# Side-chain swaps in a minibinder for a metal-dependent transcriptional regulator

The target is a metal-dependent transcriptional regulator from Candidatus Naiadarchaeales, or possibly one domain of it.

Target sequence: MRKSEIESREMYLKAIYNIQRYEHRNARPVDVSKYLEVSKASVSEMVKKMRKQKLLVYKQGTAIRLTKQGLIGARKVTHHYKVLEDFFKRVLKLSEERAAKEACDLEHFFADDTITRLKRLTDTYSK

Starting binder, the first template: EEEEEILEELEKMFKKNDKFRKKFRILWLLYEKAPEKFGDIIREFFKEAKDLDVDDEEDRRALDRLFDRFIDRMYEKYEEKQ

A model of the two together, with the target as the first chain:
């Protein structure tokens, strides 16, 4: 399913980005496997596909590096997550744990325009 | 009664499409947690969405536009108090 495949790629983009940016370490395939709790074989297959799609650069034995296109995609999904998390916490008054879970579940499904609308609502509502 | 039937039909329809099920959940949470501010607007969303078919491409686009329109209406209603 193409929609399911797009969701999977965004999860990998976000994982690689988060390991590097927030855990301050190299994102090797084994690190991605642990982070996402998926098999090394699944990671290897997805890394191959994403390399063909020019979303990342990878040579065996090295850290995965996102291309400019990969970084744009990772930042977009991360931004969507943060807007949704903020909306759930501030507008819906959900706990930090539940807001994170709902935002993670929903981060792949909204267009940028919709996320912009949710951010505007959240910023105004929480005053 | 009629509201409950609309909600049941929408829930059934949206289970077929994960994207709209997720969008429906946001509206349901808003209805549950902030009914005083947004309940009437969200009920109007459900009434307008009930005749749309998520299996039809044009209706999926209409649902996307409807969702964005209702977020705009929530923002406008809240801003009117300032």
């Amino acid at each position: 399913m193409r929609k399911s495949e797009i969701e999977s790629r965004e999860m990998y983009l976000k994982a690689i980005y988060n390991i590097q940016r927030y855990e301050h370490r190299n994102a090797r395939p084994v690190d991605v496997s642990k982070y996402l709790e998926v098999s090394k074989a699944s990671v290897s297959e997805m890394v191959k596909k994403m390399r063909k799609q020019k979303l990342l650069v990878y040579k065996q034995g090295t850290a995965i590096r996102l291309t400019k296109q990969g970084l744009i995609g990772a930042r977009k999904v991360t931004h969507h997550y943060k807007v949704l998390e903020d909306f759930f916490k501030r507008v819906l008054k959900l706990s930090e744990e539940r807001a994170a879970k709902e935002a993670c579940d929903l981060e792949h499904f909204f267009a940028d325009d919709t996320i912009t609308r949710l951010k505007r609502l959240t910023d105004t509502y929480s005053k | 009664e009629e509201e409950e039937e609309i909600l049941e039909e929408l829930e059934k329809m949206f289970k077929k499409n994960d994207k709209f099920r997720k969008k429906f959940r946001i509206l349901w949470l808003l209805y549950e947690k902030a009914p005083e501010k947004f309940g009437d607007i969200i009920r109007e969303f459900f009434k307008e969405a009930k005749d749309l078919d998520v299996d039809d491409e044009e209706d999926r686009r209409a649902l996307d536009r409807l969702f964005d329109r209702f977020i705009d209406r929530m923002y406008e209603k809240y801003e009117e108090k300032q």

All structures and outcomes here are computed predictions; none was measured in an experiment.

## I26W and L30T

What happens with tryptophan and threonine at these positions in binder helix 2?

Prediction: The candidate comes out far behind. Originally, I26 rests against target F87, F88 and F110, and L30 against F87 and L92. After the swaps, the binder cannot be placed reliably. Tryptophan may crowd this hydrophobic patch, or threonine may be too polar for it.

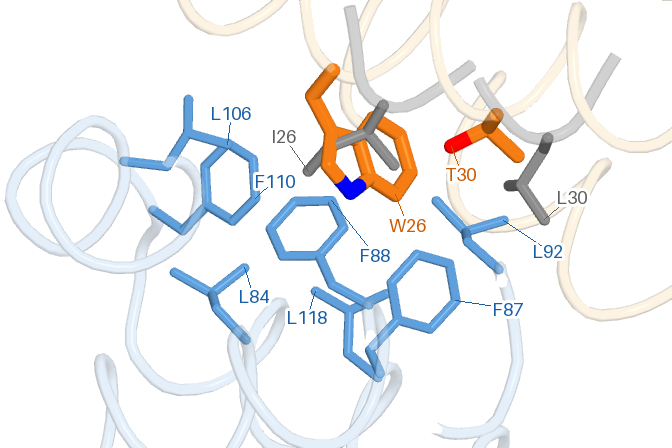
I26W and L30T near target F87, F88, L92 and F110, with old side chains gray, new ones orange and target residues blue. Dashes in these pictures mark polar contacts in a single prediction; a bond that most other predictions lack is treated as absent in the text.

## E79K

Does reversing a charge in binder helix 4 matter?

Prediction: The swap is helpful, and this candidate becomes the template. Neither glutamate nor lysine keeps a steady hold on the target. Elsewhere, binder L29 gains contact with target F88, while binder Y78 loses its hydrogen bond to the target's Y125 backbone. These shifts do not clearly explain the gain.

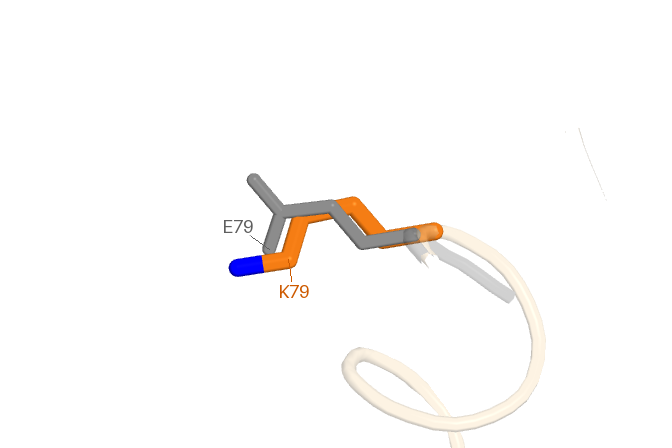
E79K, with no target residue close enough to draw.

## L29D and F38R

Can charged residues replace hydrophobic ones in binder helices 2 and 3?

Prediction: Together they are harmful. L29 lies against target F88, L92 and E102, whereas aspartate retains only L92. Arginine gives up F38's contact with target Y125. Binder R25 also loses its salt bridge to target E102, although binder L30 and K33 gain contacts. Lost hydrophobic packing is a plausible cause, but neither swap can be singled out.

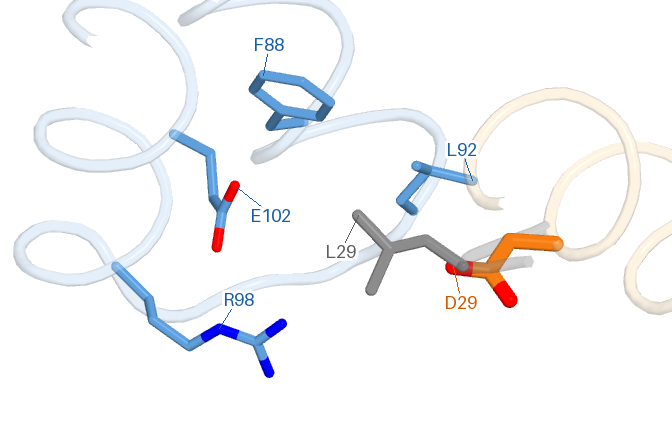
L29D beside target F88, L92, R98 and E102.

## R25N and L30Y

How do asparagine and tyrosine fare in binder helix 2?

Prediction: The pair falls far behind the template. R25 forms a salt bridge with target E102, despite the like-charged R98 nearby, and L30 touches target F87 and L92. The candidate has no dependable modelled position on the target. Removing the charge, adding a bulky ring, or both could be responsible.

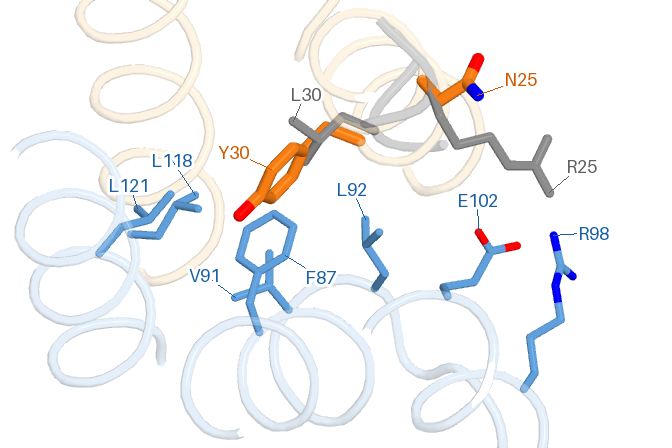
R25N and L30Y laid onto the earlier design's pose, near target F87, L92, R98 and E102.

## Y78R

What does arginine do in place of tyrosine late in binder helix 4?

Prediction: It comes out ahead and joins E79K in the template. Tyrosine leans on target Y125. Arginine keeps that contact, adds T124, and hydrogen-bonds to the T124 side chain and backbone. Its reach and hydrogen-bond donors probably suit this helix end, even though binder K37 loses a hydrogen bond to target Y125.

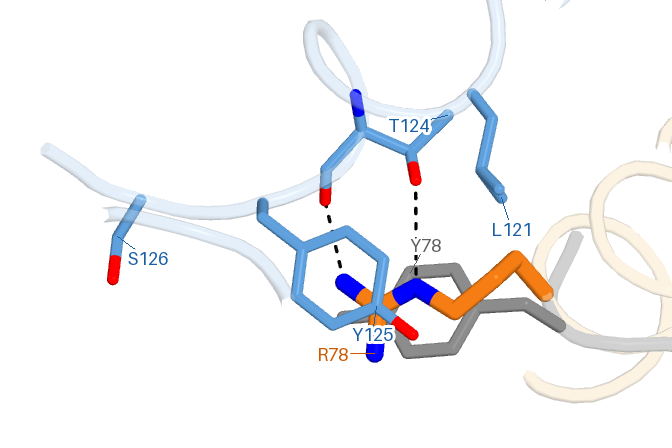
Y78R beside target L121, T124, Y125 and S126.

## D72N

Can a neutral amide stand in for this aspartate in binder helix 4?

Prediction: The swap is very harmful. D72 forms salt bridges with target R117 and R120, while asparagine only grazes R117. The side chains are similar in size, so the missing negative charge is the likely cause.

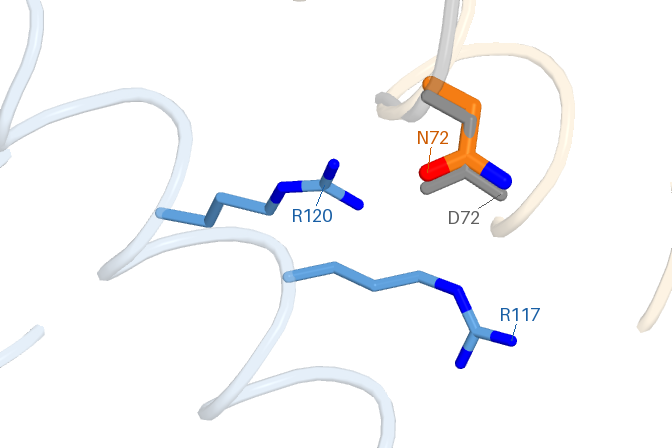
D72N beside target R117 and R120.

## L30V and A62E

What follows from valine in binder helix 2 and glutamate in helix 4?

Prediction: This candidate comes out ahead, and both swaps enter the template. Valine preserves leucine's contact with target L92, and position 62 has no lasting target contact before or after. Binder K33 now reaches target L92, and binder M74 reaches F87. A smaller residue at 30 may let its neighbors settle closer, but A62E could also contribute.

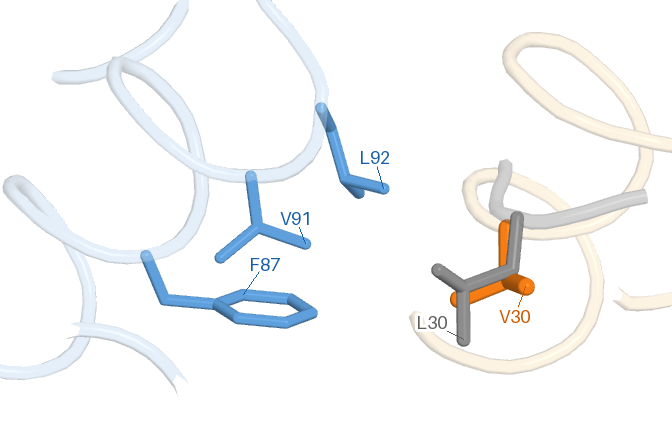
L30V beside target F87, V91 and L92.

## M74F

How does an aromatic ring compare with methionine in binder helix 4?

Prediction: It lands far behind. M74 contacts target F87 and L121, but phenylalanine keeps only L121, and binder I26 also loses F87. Flexible methionine may fit a space where a rigid ring disturbs the surrounding packing.

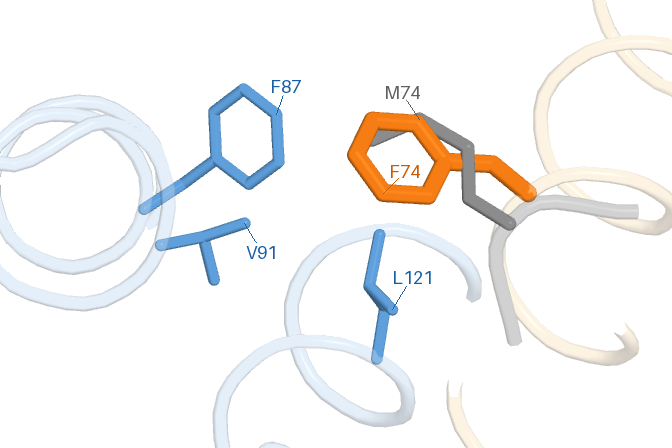
M74F beside target F87, V91 and L121.

## D68N

What if this aspartate in binder helix 4 loses its charge?

Prediction: The swap is harmless, with no clear gain, so the template keeps D68. Aspartate sits against target T114 and R117, hydrogen-bonding to the former and forming a salt bridge with the latter. Asparagine loses only the salt bridge and adds a hydrogen bond to target D113, which may compensate.

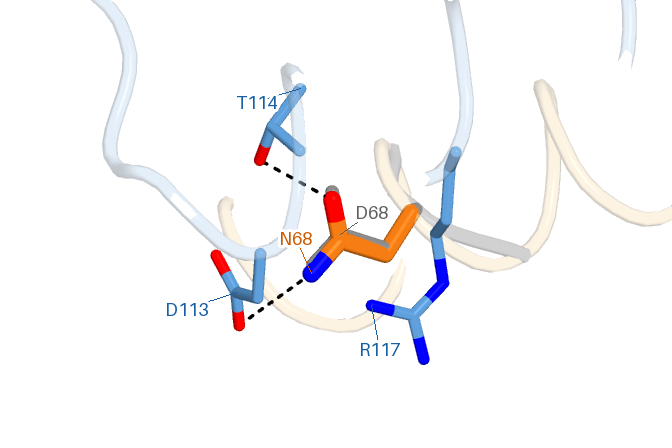
D68N beside target D113, T114 and R117.

## I26L

Does the branching of this side chain in binder helix 2 matter?

Prediction: The candidate finishes about level, and I26 stays. Leucine retains target F87, F88 and F110 but lets go of L106. Meanwhile, binder K22 gains a salt bridge to target D105, and binder V30 touches F87. The aromatic patch seems to accept either aliphatic shape.

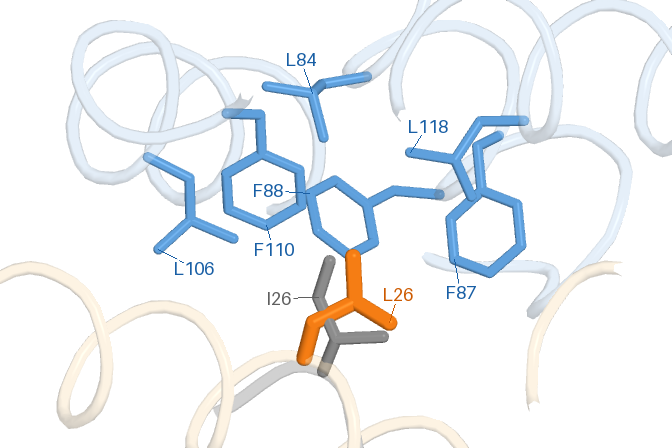
I26L among target F87, F88, L106 and F110.

## D18E

What does a longer acidic side chain do in binder helix 2?

Prediction: It makes little difference and is not kept. Aspartate only brushes target F109. Glutamate makes fuller contact but also approaches the negatively charged target E7, so packing and repulsion may cancel.

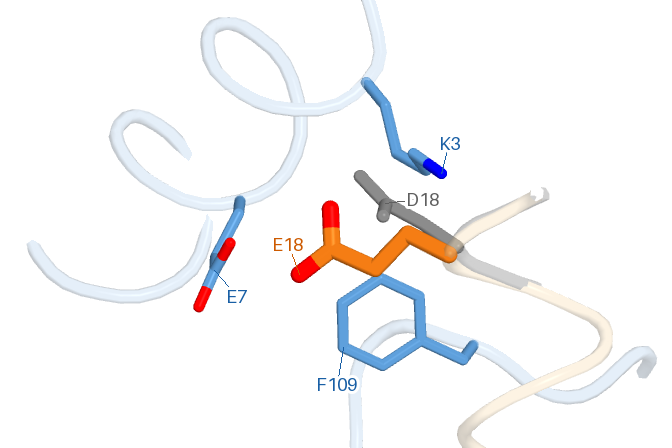
D18E near target K3, E7 and F109.

## K33Y

How does tyrosine compare with lysine late in binder helix 2?

Prediction: The swap is harmless but no improvement, and K33 remains. Both side chains lie against target L92 and L94. Tyrosine replaces the like-charge encounter with target R98 with a hydrogen bond. That looks favorable, so the contacts leave the even result unexplained.

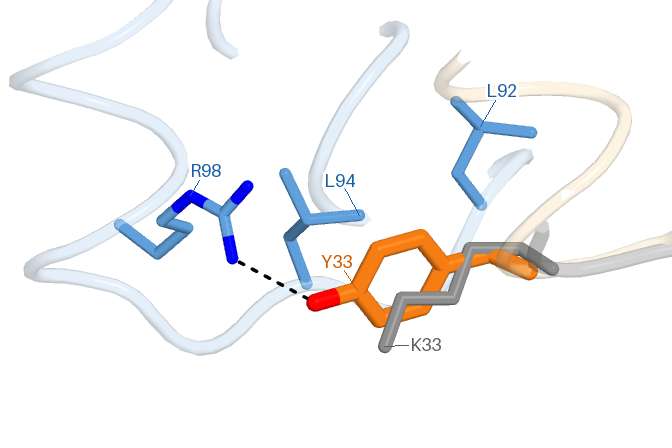
K33Y beside target L92, L94 and R98.

## L29K

What happens with a positive charge at this position in binder helix 2?

Prediction: The candidate comes out behind. Leucine contacts target F88 and E102. Lysine forms a salt bridge with E102 and touches L92, but leaves F88 and approaches the positive R98. Binder V30, K33 and M74 lose contacts too, while K19 gains one. Aspartate at 29 also lost F88, suggesting that hydrophobic packing matters more here than charge pairing.

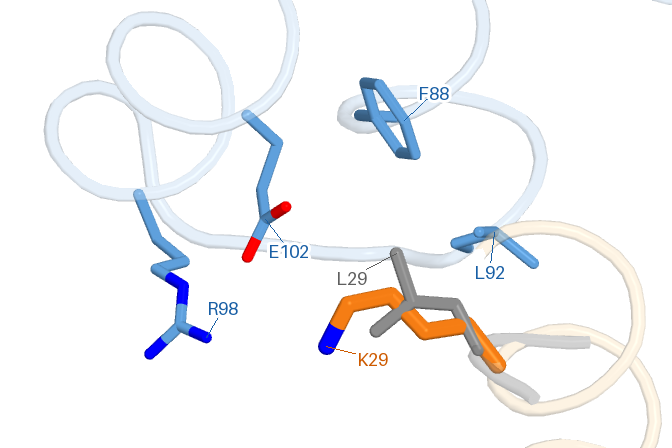
L29K beside target F88, L92, R98 and E102.

## D72N with L30V and A62E present

How does this helix 4 swap fare in the updated template?

Prediction: It is harmful again, though less severely. Asparagine trades the salt bridges with target R117 and R120 for a hydrogen bond to R117, and binder D68 now lies near the like-charged target D113. A neutral hydrogen bond apparently cannot replace the charge pairing.

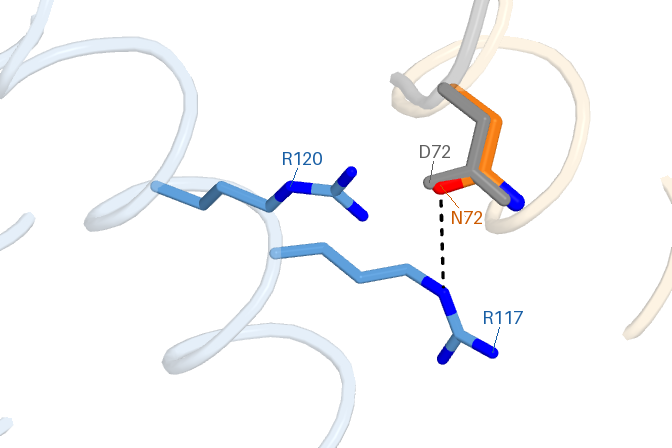
D72N next to target R117 and R120.

## F67M

Can methionine take over from phenylalanine in binder helix 4?

Prediction: The candidate roughly ties with the template, which keeps F67. The ring presses against target F110 and T114, whereas methionine only skims T114. Binder I26 also loses target L106, and binder D18 nears the like-charged target E7. The contacts do not explain why these changes are tolerated.

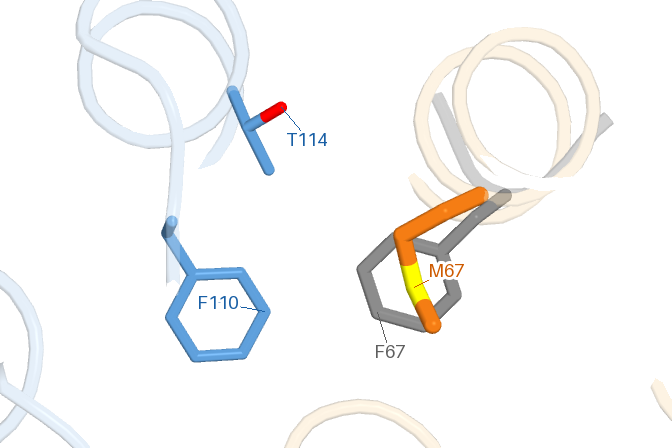
F67M beside target F110 and T114.

## K23F

What does phenylalanine do in place of this lysine in binder helix 2?

Prediction: The swap is harmful and is dropped. Lysine and phenylalanine both contact target F110, so the contacts offer no explanation. Setting one aromatic ring beside another is not automatically a gain.

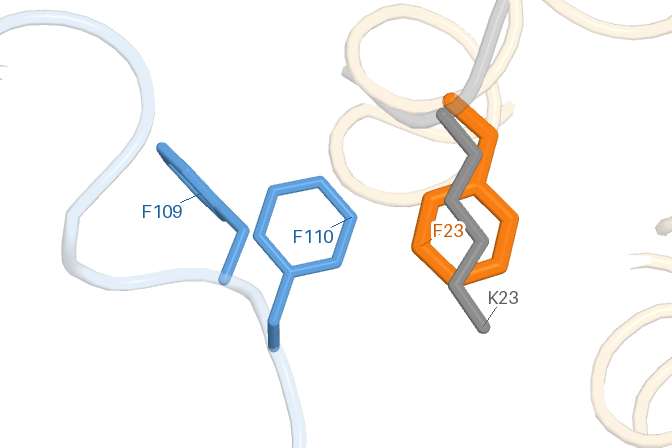
K23F beside target F109 and F110.

## The resulting design

The best design carries L30V, A62E, Y78R and E79K. It comes out far ahead of the start in the prediction, with a confidently modelled interface.

Final sequence: EEEEEILEELEKMFKKNDKFRKKFRILWLVYEKAPEKFGDIIREFFKEAKDLDVDDEEDRRELDRLFDRFIDRMYEKRKEKQ

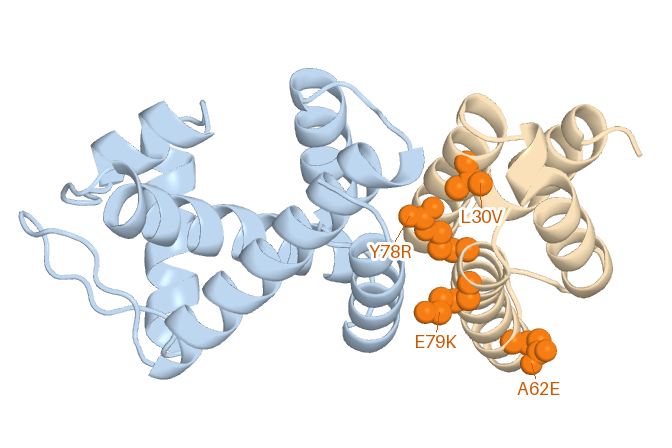
The final complex, with the target pale blue, the binder pale orange and side chains that differ from the start as orange spheres.

## What this target wants from a binder

The predictions favor moderately sized hydrophobic side chains against the target surface formed by F87, F88, L92, F110 and L121. On the binder, that means isoleucine or leucine at 26, leucine at 29, valine or leucine at 30, and methionine at 74. Binder I71 and Y75 extend the packing over target L118, L121 and T124, though neither was varied.

Among the polar contacts, they favor aspartate at binder 72, facing target R117 and R120, and arginine at 78, hydrogen-bonding to target T124. Binder R25 pairs with target E102, but was never tested alone. Lysine at 79 helps without steady target contact, while positions 18, 33, 67 and 68 tolerate the alternatives tried.

The predictions argue against neutralizing binder D72, placing a charge at 29, or putting phenylalanine at 23 or 74. Large aromatics at 26 and 30 also deserve caution, although each was tried only alongside another swap.